# Side-chain changes in an antibody Fv against argininosuccinate lyase

Target, all or part of Devosia argininosuccinate lyase: MNTIIKGGAAALVLLGSALPVAAEDVYFTLYNESNRSLHYFYASPSNSTSWGPDLLRGGYTLRAGYNGTVTIADDSTECYYDFKFIMGDRSETVVNEINICDLGSYTIYD

Starting Fv: VH: QVQLQQSGAELVKPGASVKISCKASGYTFTRYFMNWVKQRPGKGLEWIGQIYPEFDETNYNGKFKGKATLTADKSSSTAYMQFSSLTSEDSAVYFCARLPLRPEDTEAYWGQGTTLTVSS VL: DIQMTQTTSSLSASLGDRVSISCRASQDISNELNWYQQKPDGTVKLLIHYTSNLASGVPSRFSGSGFGTDYSLTITNLEQEDIATYFCQQGKKLPLTFGAGTKLEIK

Backbone model:
Amino acid sequence: MNTIIKGGAAALVLLGSALPVAAEDVYFTLYNESNRSLHYFYASPSNSTSWGPDLLRGGYTLRAGYNGTVTIADDSTECYYDFKFIMGDRSETVVNEINICDLGSYTIYD
Amino acid sequence: QVQLQQSGAELVKPGASVKISCKASGYTFTRYFMNWVKQRPGKGLEWIGQIYPEFDETNYNGKFKGKATLTADKSSSTAYMQFSSLTSEDSAVYFCARLPLRPEDTEAYWGQGTTLTVSS
Amino acid sequence: DIQMTQTTSSLSASLGDRVSISCRASQDISNELNWYQQKPDGTVKLLIHYTSNLASGVPSRFSGSGFGTDYSLTITNLEQEDIATYFCQQGKKLPLTFGAGTKLEIK
Repeated sequence: MNTIIKGGAAALVLLGSALPVAAEDVYFTLYNESNRSLHYFYASPSNSTSWGPDLLRGGYTLRAGYNGTVTIADDSTECYYDFKFIMGDRSETVVNEINICDLGSYTIYD
Repeated sequence: QVQLQQSGAELVKPGASVKISCKASGYTFTRYFMNWVKQRPGKGLEWIGQIYPEFDETNYNGKFKGKATLTADKSSSTAYMQFSSLTSEDSAVYFCARLPLRPEDTEAYWGQGTTLTVSS
Repeated sequence: DIQMTQTTSSLSASLGDRVSISCRASQDISNELNWYQQKPDGTVKLLIHYTSNLASGVPSRFSGSGFGTDYSLTITNLEQEDIATYFCQQGKKLPLTFGAGTKLEIK
């Protein structure tokens, strides 16, 4: 059981190993503490020019006041991601440079 | 095949209330917003509001807040729009519609329209 | 609210012509622009989603383009069945808003 990053380091903590670093799936809990449902959630490495697919699997929505587990499984070894949220009222929020390697949860507020 | 089937035409007096229905079939009713749109001759199309049936989450055009009430019955896959305190300005054709929300939504569906006539 | 302006209220053209219908938003809508066709019998269908994506079953002689605040619907090789009113609609912000419509007649 490998922990990739603990303690919120700004970059990948490199251990100086000669072994290749395998891309691992990232899991975290997403809390919707807003008063609106979440309909789209996109995430991509901050150095990417394009968004990945919607992370709300199967087109499901995350109800206001609820939480769910999110998986990022894009085979990237990058730790810094941009997030884009699209709410049921069509409002959009982009948050840049989130360290997902040290992320246990993320919360959406009003 | 997706269908939105609306209730029939209504002729009512000023001050009355009316409830228009929209029965959805051919898709998962609870996973899409149902929108309501007003069309008067010469006034174009006005969005009234939307409801997300799974959560009963509504958003209203401010022009219709307090005038229109949107509800949904998940067990019958039917959305409802109720008007109160009707005036002649409410005479119009009203549509229910599933409109695109997400960039990858390539589909929209409209009901056949319900004519409401408010006459003294 | 985002205002949608279709300055041409009616348009008359001949069979086989190319026409373009303009739609302007009062602020940037980031290509979140749809086009609808309303036939004379009142039925409404989606033609174009997200500025340029052709809806299922719509003939390829319909196309959309635009950026920022300025959008257009182009119909080539006009046919009799194209007699209709065409509405643009922005999906960027609530309330959703529509252009006033452009009525197309063939003659």

The site combined strand residues, including His39, Tyr40 and Arg90, with loops bearing Ser37, Asp54, Thr61, Arg63, Gly88 and Asp89. Antibody residues are marked VH or VL and numbered sequentially along each chain; unmarked residues belong to the target.

All structures and binding outcomes were computed, and none came from experiment. Each design was built from and compared with the reference, the best design up to that point.

## Design 1: VL L96D

In terms of predicted binding, VL L96D improved on the starting Fv. In CDR-L3, VL Leu96 had rested against Arg90, whereas aspartate formed a salt bridge with it. Charge pairing probably suited this arginine better than nonpolar contact. This design became the reference.

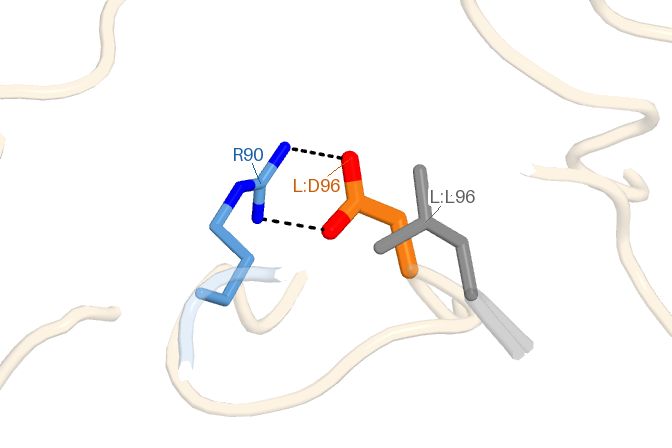
VL L96D beside Arg90, with the old side chain gray, the new one orange and the target blue. Dashes in these pictures mark polar contacts in a single prediction; the description keeps to bonds found in a majority of the models.

## Design 2: VH R102I

Following VH R102I, modelled binding weakened. In CDR-H3, VH Arg102 had touched Tyr40 and paired with Asp54. Isoleucine contacted Tyr40 and Ile86 but could not pair, and VH Gln50 lost its hydrogen bond to the Gly88 backbone. Either loss may have contributed.

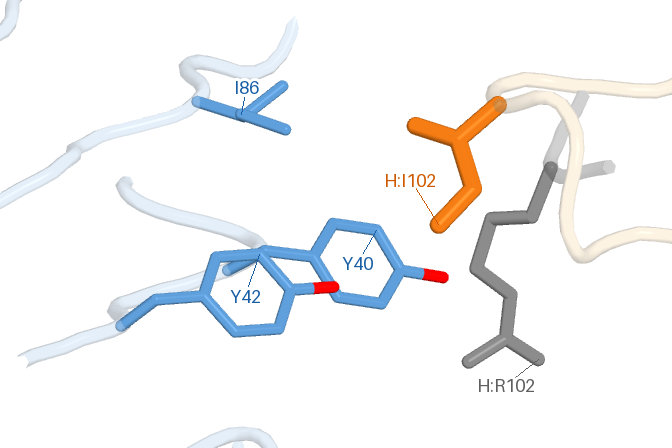
VH R102I near Tyr40, Tyr42 and Ile86, with the old binder laid onto the new pose.

## Design 3: VL D96W

Predicted affinity fell sharply with VL D96W. Tryptophan lay against Arg90 in place of the salt bridge, and the hydrogen bonds from VH Gln50 to Gly88 and VH Tyr52 to Thr61 disappeared. Although VL Glu32 now paired with Arg90, the bulky ring apparently fitted poorly.

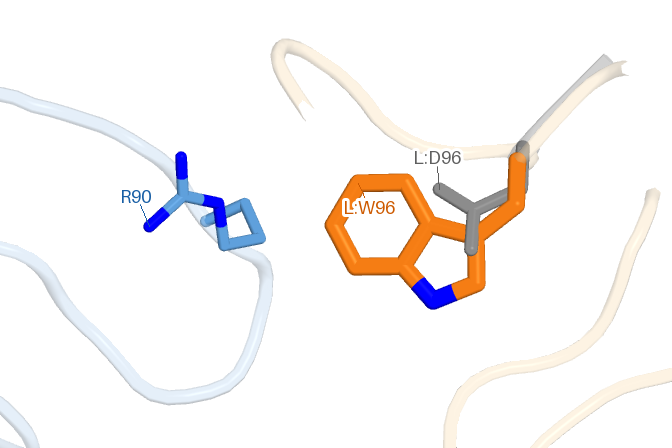
VL D96W beside Arg90.

## Design 4: VH F55H and E57L

For computed binding, VH F55H with E57L was a large step backward. In CDR-H2, VH Phe55 had contacted Thr61 and Arg63, and VH Glu57 had hydrogen-bonded to His39. The variant could not be placed reliably, so the cause remained unresolved.

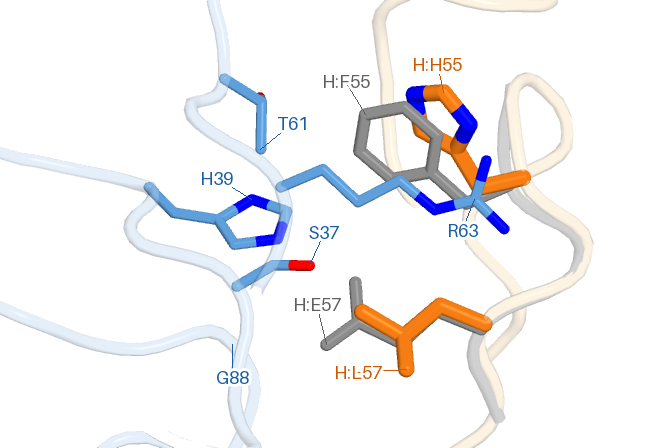
VH F55H and E57L laid onto the reference pose near Ser37, His39, Thr61 and Arg63.

## Design 5: VH F55L and E57D

After VH F55L and E57D, the complex was predicted to bind less well. Leucine kept contact with Arg63 but not Thr61, while the shorter aspartate lost the His39 bond and only grazed Ser37. Reduced reach plausibly outweighed a new salt bridge between VH Glu54 and Arg63.

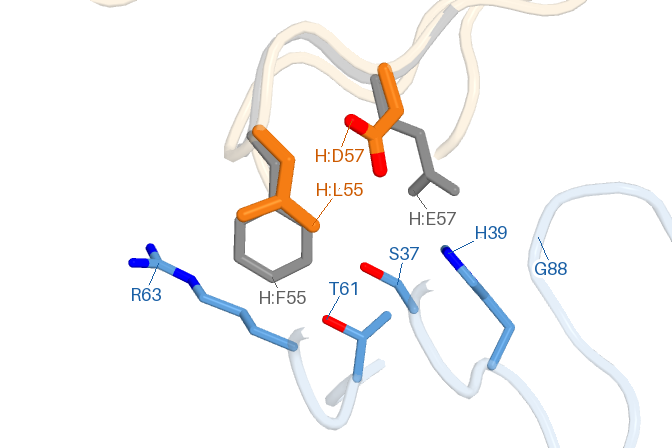
VH F55L and E57D near Ser37, His39, Thr61 and Arg63.

## Design 6: VH P103M and VL D96S

Expected affinity declined steeply with VH P103M and VL D96S. VH Pro103 had only brushed Tyr42, but VL Asp96 had supplied a charge for Arg90 that serine lacks. That loss was a plausible cause, though the changes were not separated and no dependable pose emerged.

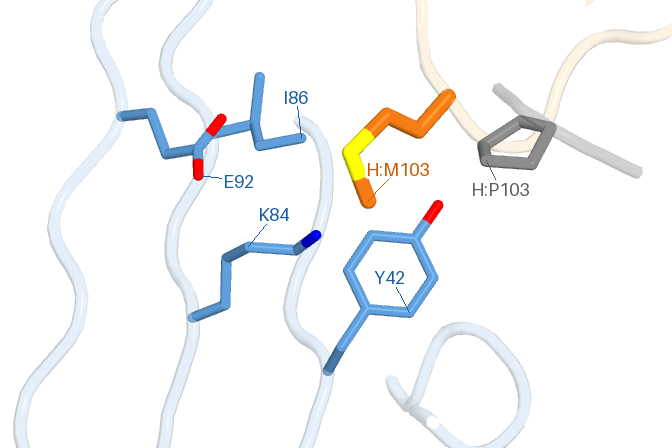
VH P103M laid onto the reference pose near Tyr42, Lys84, Ile86 and Glu92.

## Design 7: VH F33S

VH F33S was a major setback for predicted binding. The CDR-H1 ring had covered His39 and Gly88, whereas serine made no lasting contact. Hydrogen bonds from VH Gln50 to Gly88 and VH Glu57 to His39 also vanished, suggesting that the ring supported its neighbours.

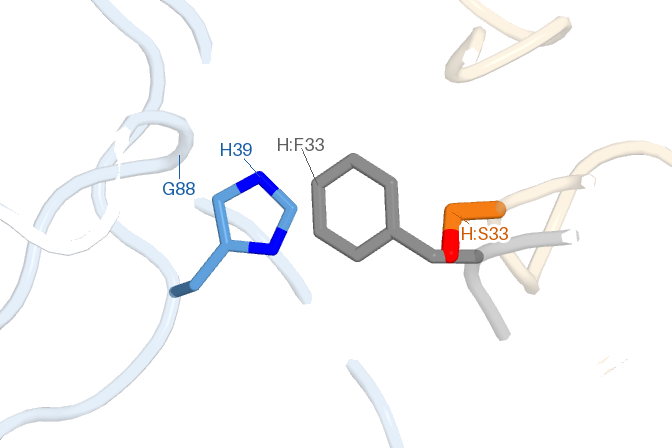
VH F33S opposite His39 and Gly88.

## Design 8: VH N35S and VL G91A

Following VH N35S and VL G91A, modelled binding was essentially unchanged. Serine gave up the faint contact of VH Asn35 with Arg90. VL Ala91 retained glycine's hydrogen bond to Arg90, presumably because it came from the backbone. Neither change was kept.

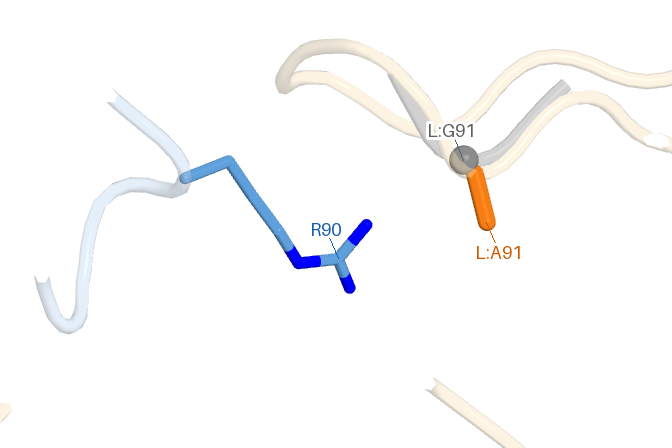
VL G91A beside Arg90.

## Design 9: VH F33S and R102K

Computed affinity dropped far below the reference with VH F33S and R102K. The ring over His39 and Gly88 was removed again, while lysine preserved the charge that had faced Asp54. No reliable pose resulted. Since VH F33S alone had been very costly, the lysine could not be judged.

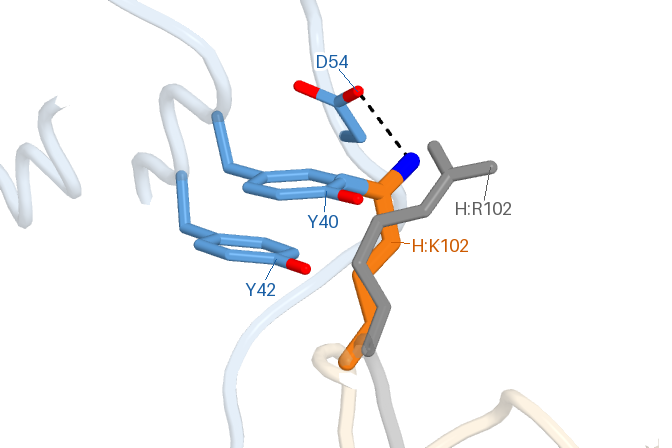
VH R102K near Tyr40, Tyr42 and Asp54.

## Design 10: VH Q50M

In predicted binding, VH Q50M lost considerable ground. In CDR-H2, VH Gln50 had hydrogen-bonded to Arg90 and the Gly88 backbone. Methionine, similar in size but lacking the amide, scarcely reached either. The position therefore appeared to need a polar group.

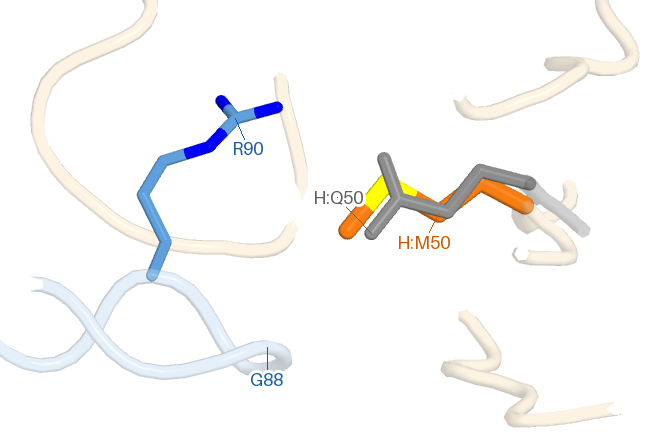
VH Q50M beside Gly88 and Arg90.

## Design 11: VL L94F

With VL L94F, modelled binding was severely impaired. Phenylalanine contacted Asp89 and Arg90 just as leucine had, so its own contacts did not explain the result. Crowding may have, since VH Gln50 lost its Gly88 bond and VH Leu101 its contact with Arg90.

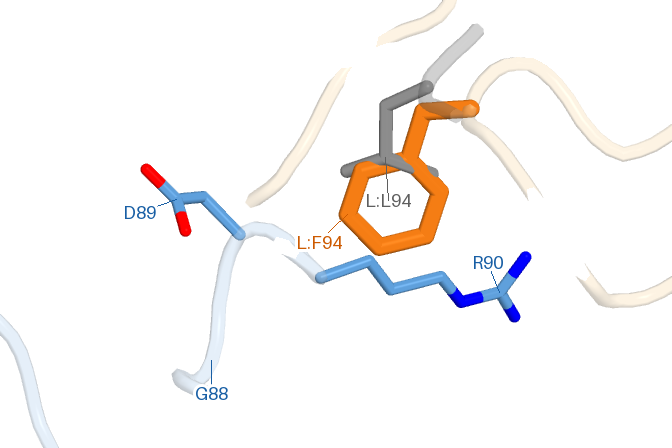
VL L94F beside Gly88, Asp89 and Arg90.

## Design 12: VH E57V and VL L94I

Predicted affinity declined greatly with VH E57V and VL L94I. Valine removed the carboxylate that had bonded to His39, and isoleucine shifted the branch point of the side chain facing Asp89 and Arg90. The pose was too uncertain to implicate either.

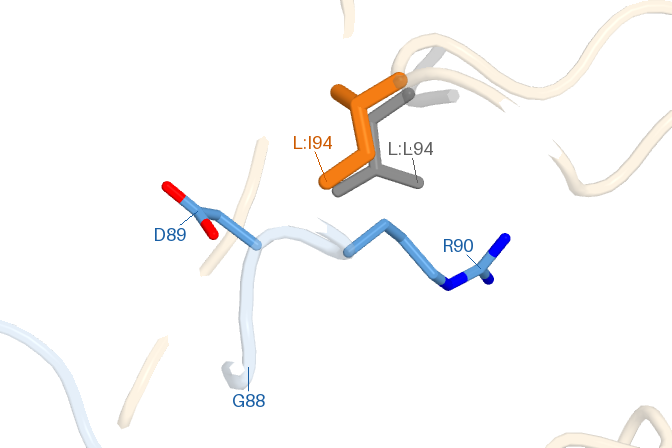
VL L94I laid onto the reference pose near Gly88, Asp89 and Arg90.

## Design 13: VH F55E and N59D

For computed binding, VH F55E with N59D was neither a clear gain nor a loss. Glutamate kept the Arg63 contact and hydrogen-bonded to Ser37 and Thr61, although VH Tyr52 lost its Thr61 bond. Where VH Asn59 had skimmed Gly88 and Asp89, aspartate pressed a like charge against Asp89. These effects may have cancelled, and the reference stood.

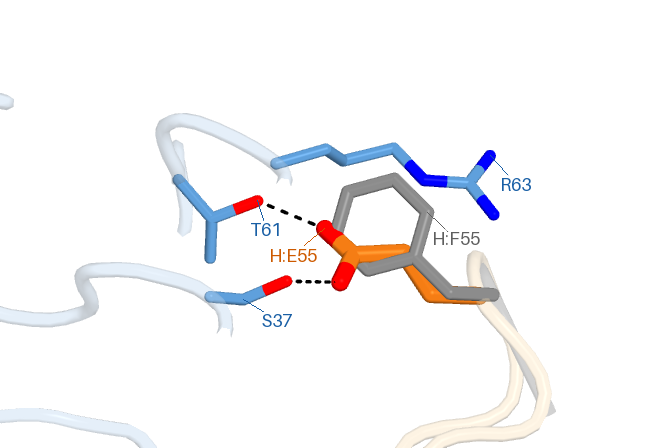
VH F55E near Ser37, Thr61 and Arg63.

## Design 14: VH F55Y and L101F

Following VH F55Y and L101F, predicted binding improved. Tyrosine retained the ring contacts with Thr61 and Arg63, reached Ser37, and hydrogen-bonded to the side chain and backbone of Thr61. In CDR-H3, VH Leu101 had touched Tyr40 and Arg90; phenylalanine also covered His39 and Ile86. Added polar bonding and fuller coverage of the strands could each have helped. Both changes entered the reference.

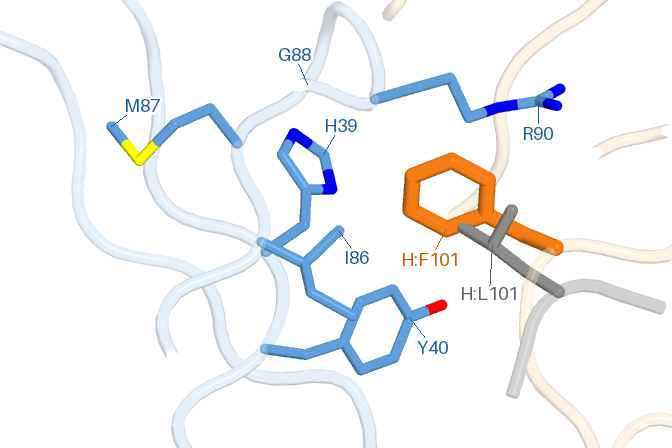
VH L101F among His39, Tyr40, Ile86 and Arg90.

## Design 15: VH N59Y and R102P

Expected affinity rose with VH N59Y and R102P. Tyrosine extended asparagine's contact with Asp89 to Arg36 and Gly88. Proline gave up the Asp54 salt bridge and hardly met Tyr40, but the VH Phe101 backbone now bonded to Tyr40, and VH Pro103 settled against Tyr40 and Tyr42. Proline may have favorably shaped the loop, though its effect was not isolated. This design became the reference.

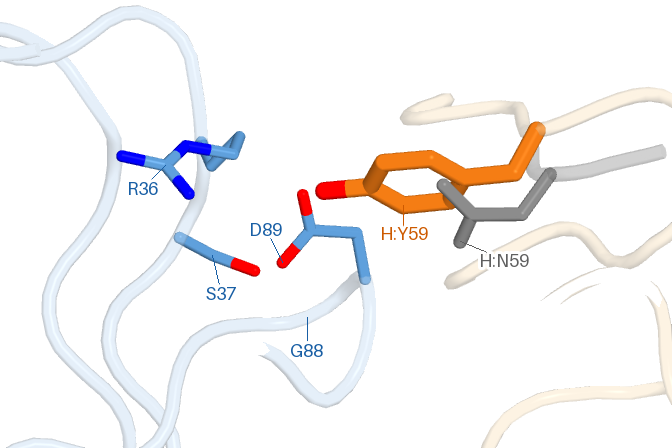
VH N59Y near Arg36, Ser37, Gly88 and Asp89.

## Design 16: VH N35E and P103L

In terms of modelled binding, VH N35E with P103L was a step backward. Glutamate turned a marginal Arg90 contact into a salt bridge. However, leucine lost proline's contacts with Tyr40 and Tyr42, and the VH Asp105 backbone no longer bonded to Tyr40. Disruption of CDR-H3 may have outweighed the new charge pair, and both changes were discarded.

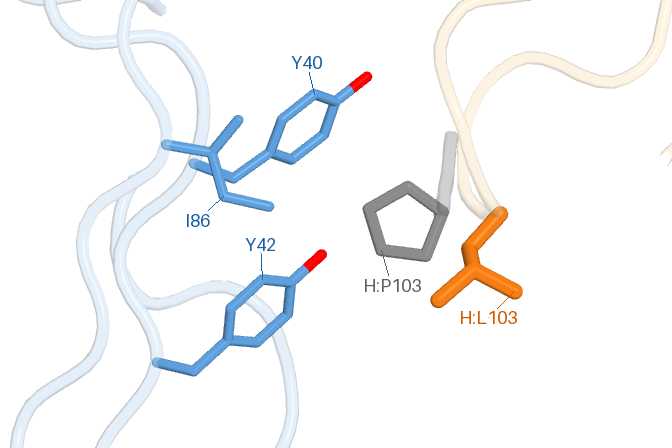
VH P103L near Tyr40, Tyr42 and Ile86.

## What the target wants from a binder

Design 15 was the best overall, with a confidently modelled interface and far better predicted binding than the starting Fv. It carried VL L96D and VH F55Y, N59Y, L101F and R102P.

Final Fv: VH: QVQLQQSGAELVKPGASVKISCKASGYTFTRYFMNWVKQRPGKGLEWIGQIYPEYDETYYNGKFKGKATLTADKSSSTAYMQFSSLTSEDSAVYFCARLPFPPEDTEAYWGQGTTLTVSS VL: DIQMTQTTSSLSASLGDRVSISCRASQDISNELNWYQQKPDGTVKLLIHYTSNLASGVPSRFSGSGFGTDYSLTITNLEQEDIATYFCQQGKKLPDTFGAGTKLEIK

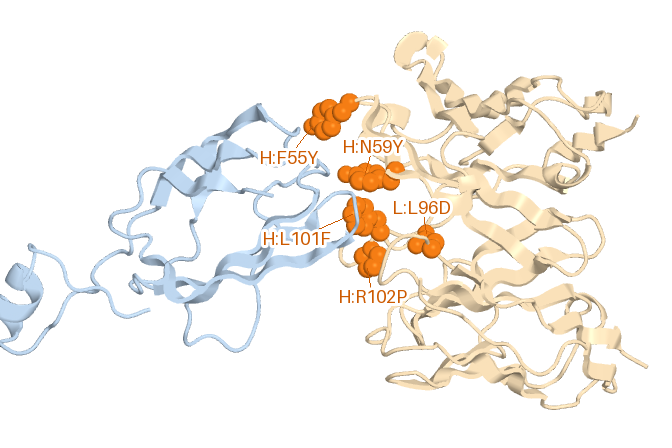
The final complex, with the target pale blue, the binder pale orange and changed side chains as orange spheres.

Around Gly88 and Arg90, the predictions favored a small acid at VL 96, a hydrogen-bonding amide at VH 50 and leucine at VL 94. Across His39 and its neighbours, they favored aromatic rings: VH Phe33, the unaltered VH Tyr52 and, with support only from paired changes, VH Tyr55, Tyr59 and Phe101. VH Glu57 and Pro103 seemed worth retaining, although neither was changed alone. The Asp54 salt bridge was dispensable in the design combining VH Pro102 with VH Tyr59.

The predictions argued against bulky rings at VL 94 or 96, a small side chain at VH 33 and a nonpolar one at VH 50. Added contacts or salt bridges did not ensure a predicted gain when existing interactions, particularly those with Gly88 and Tyr40, were lost.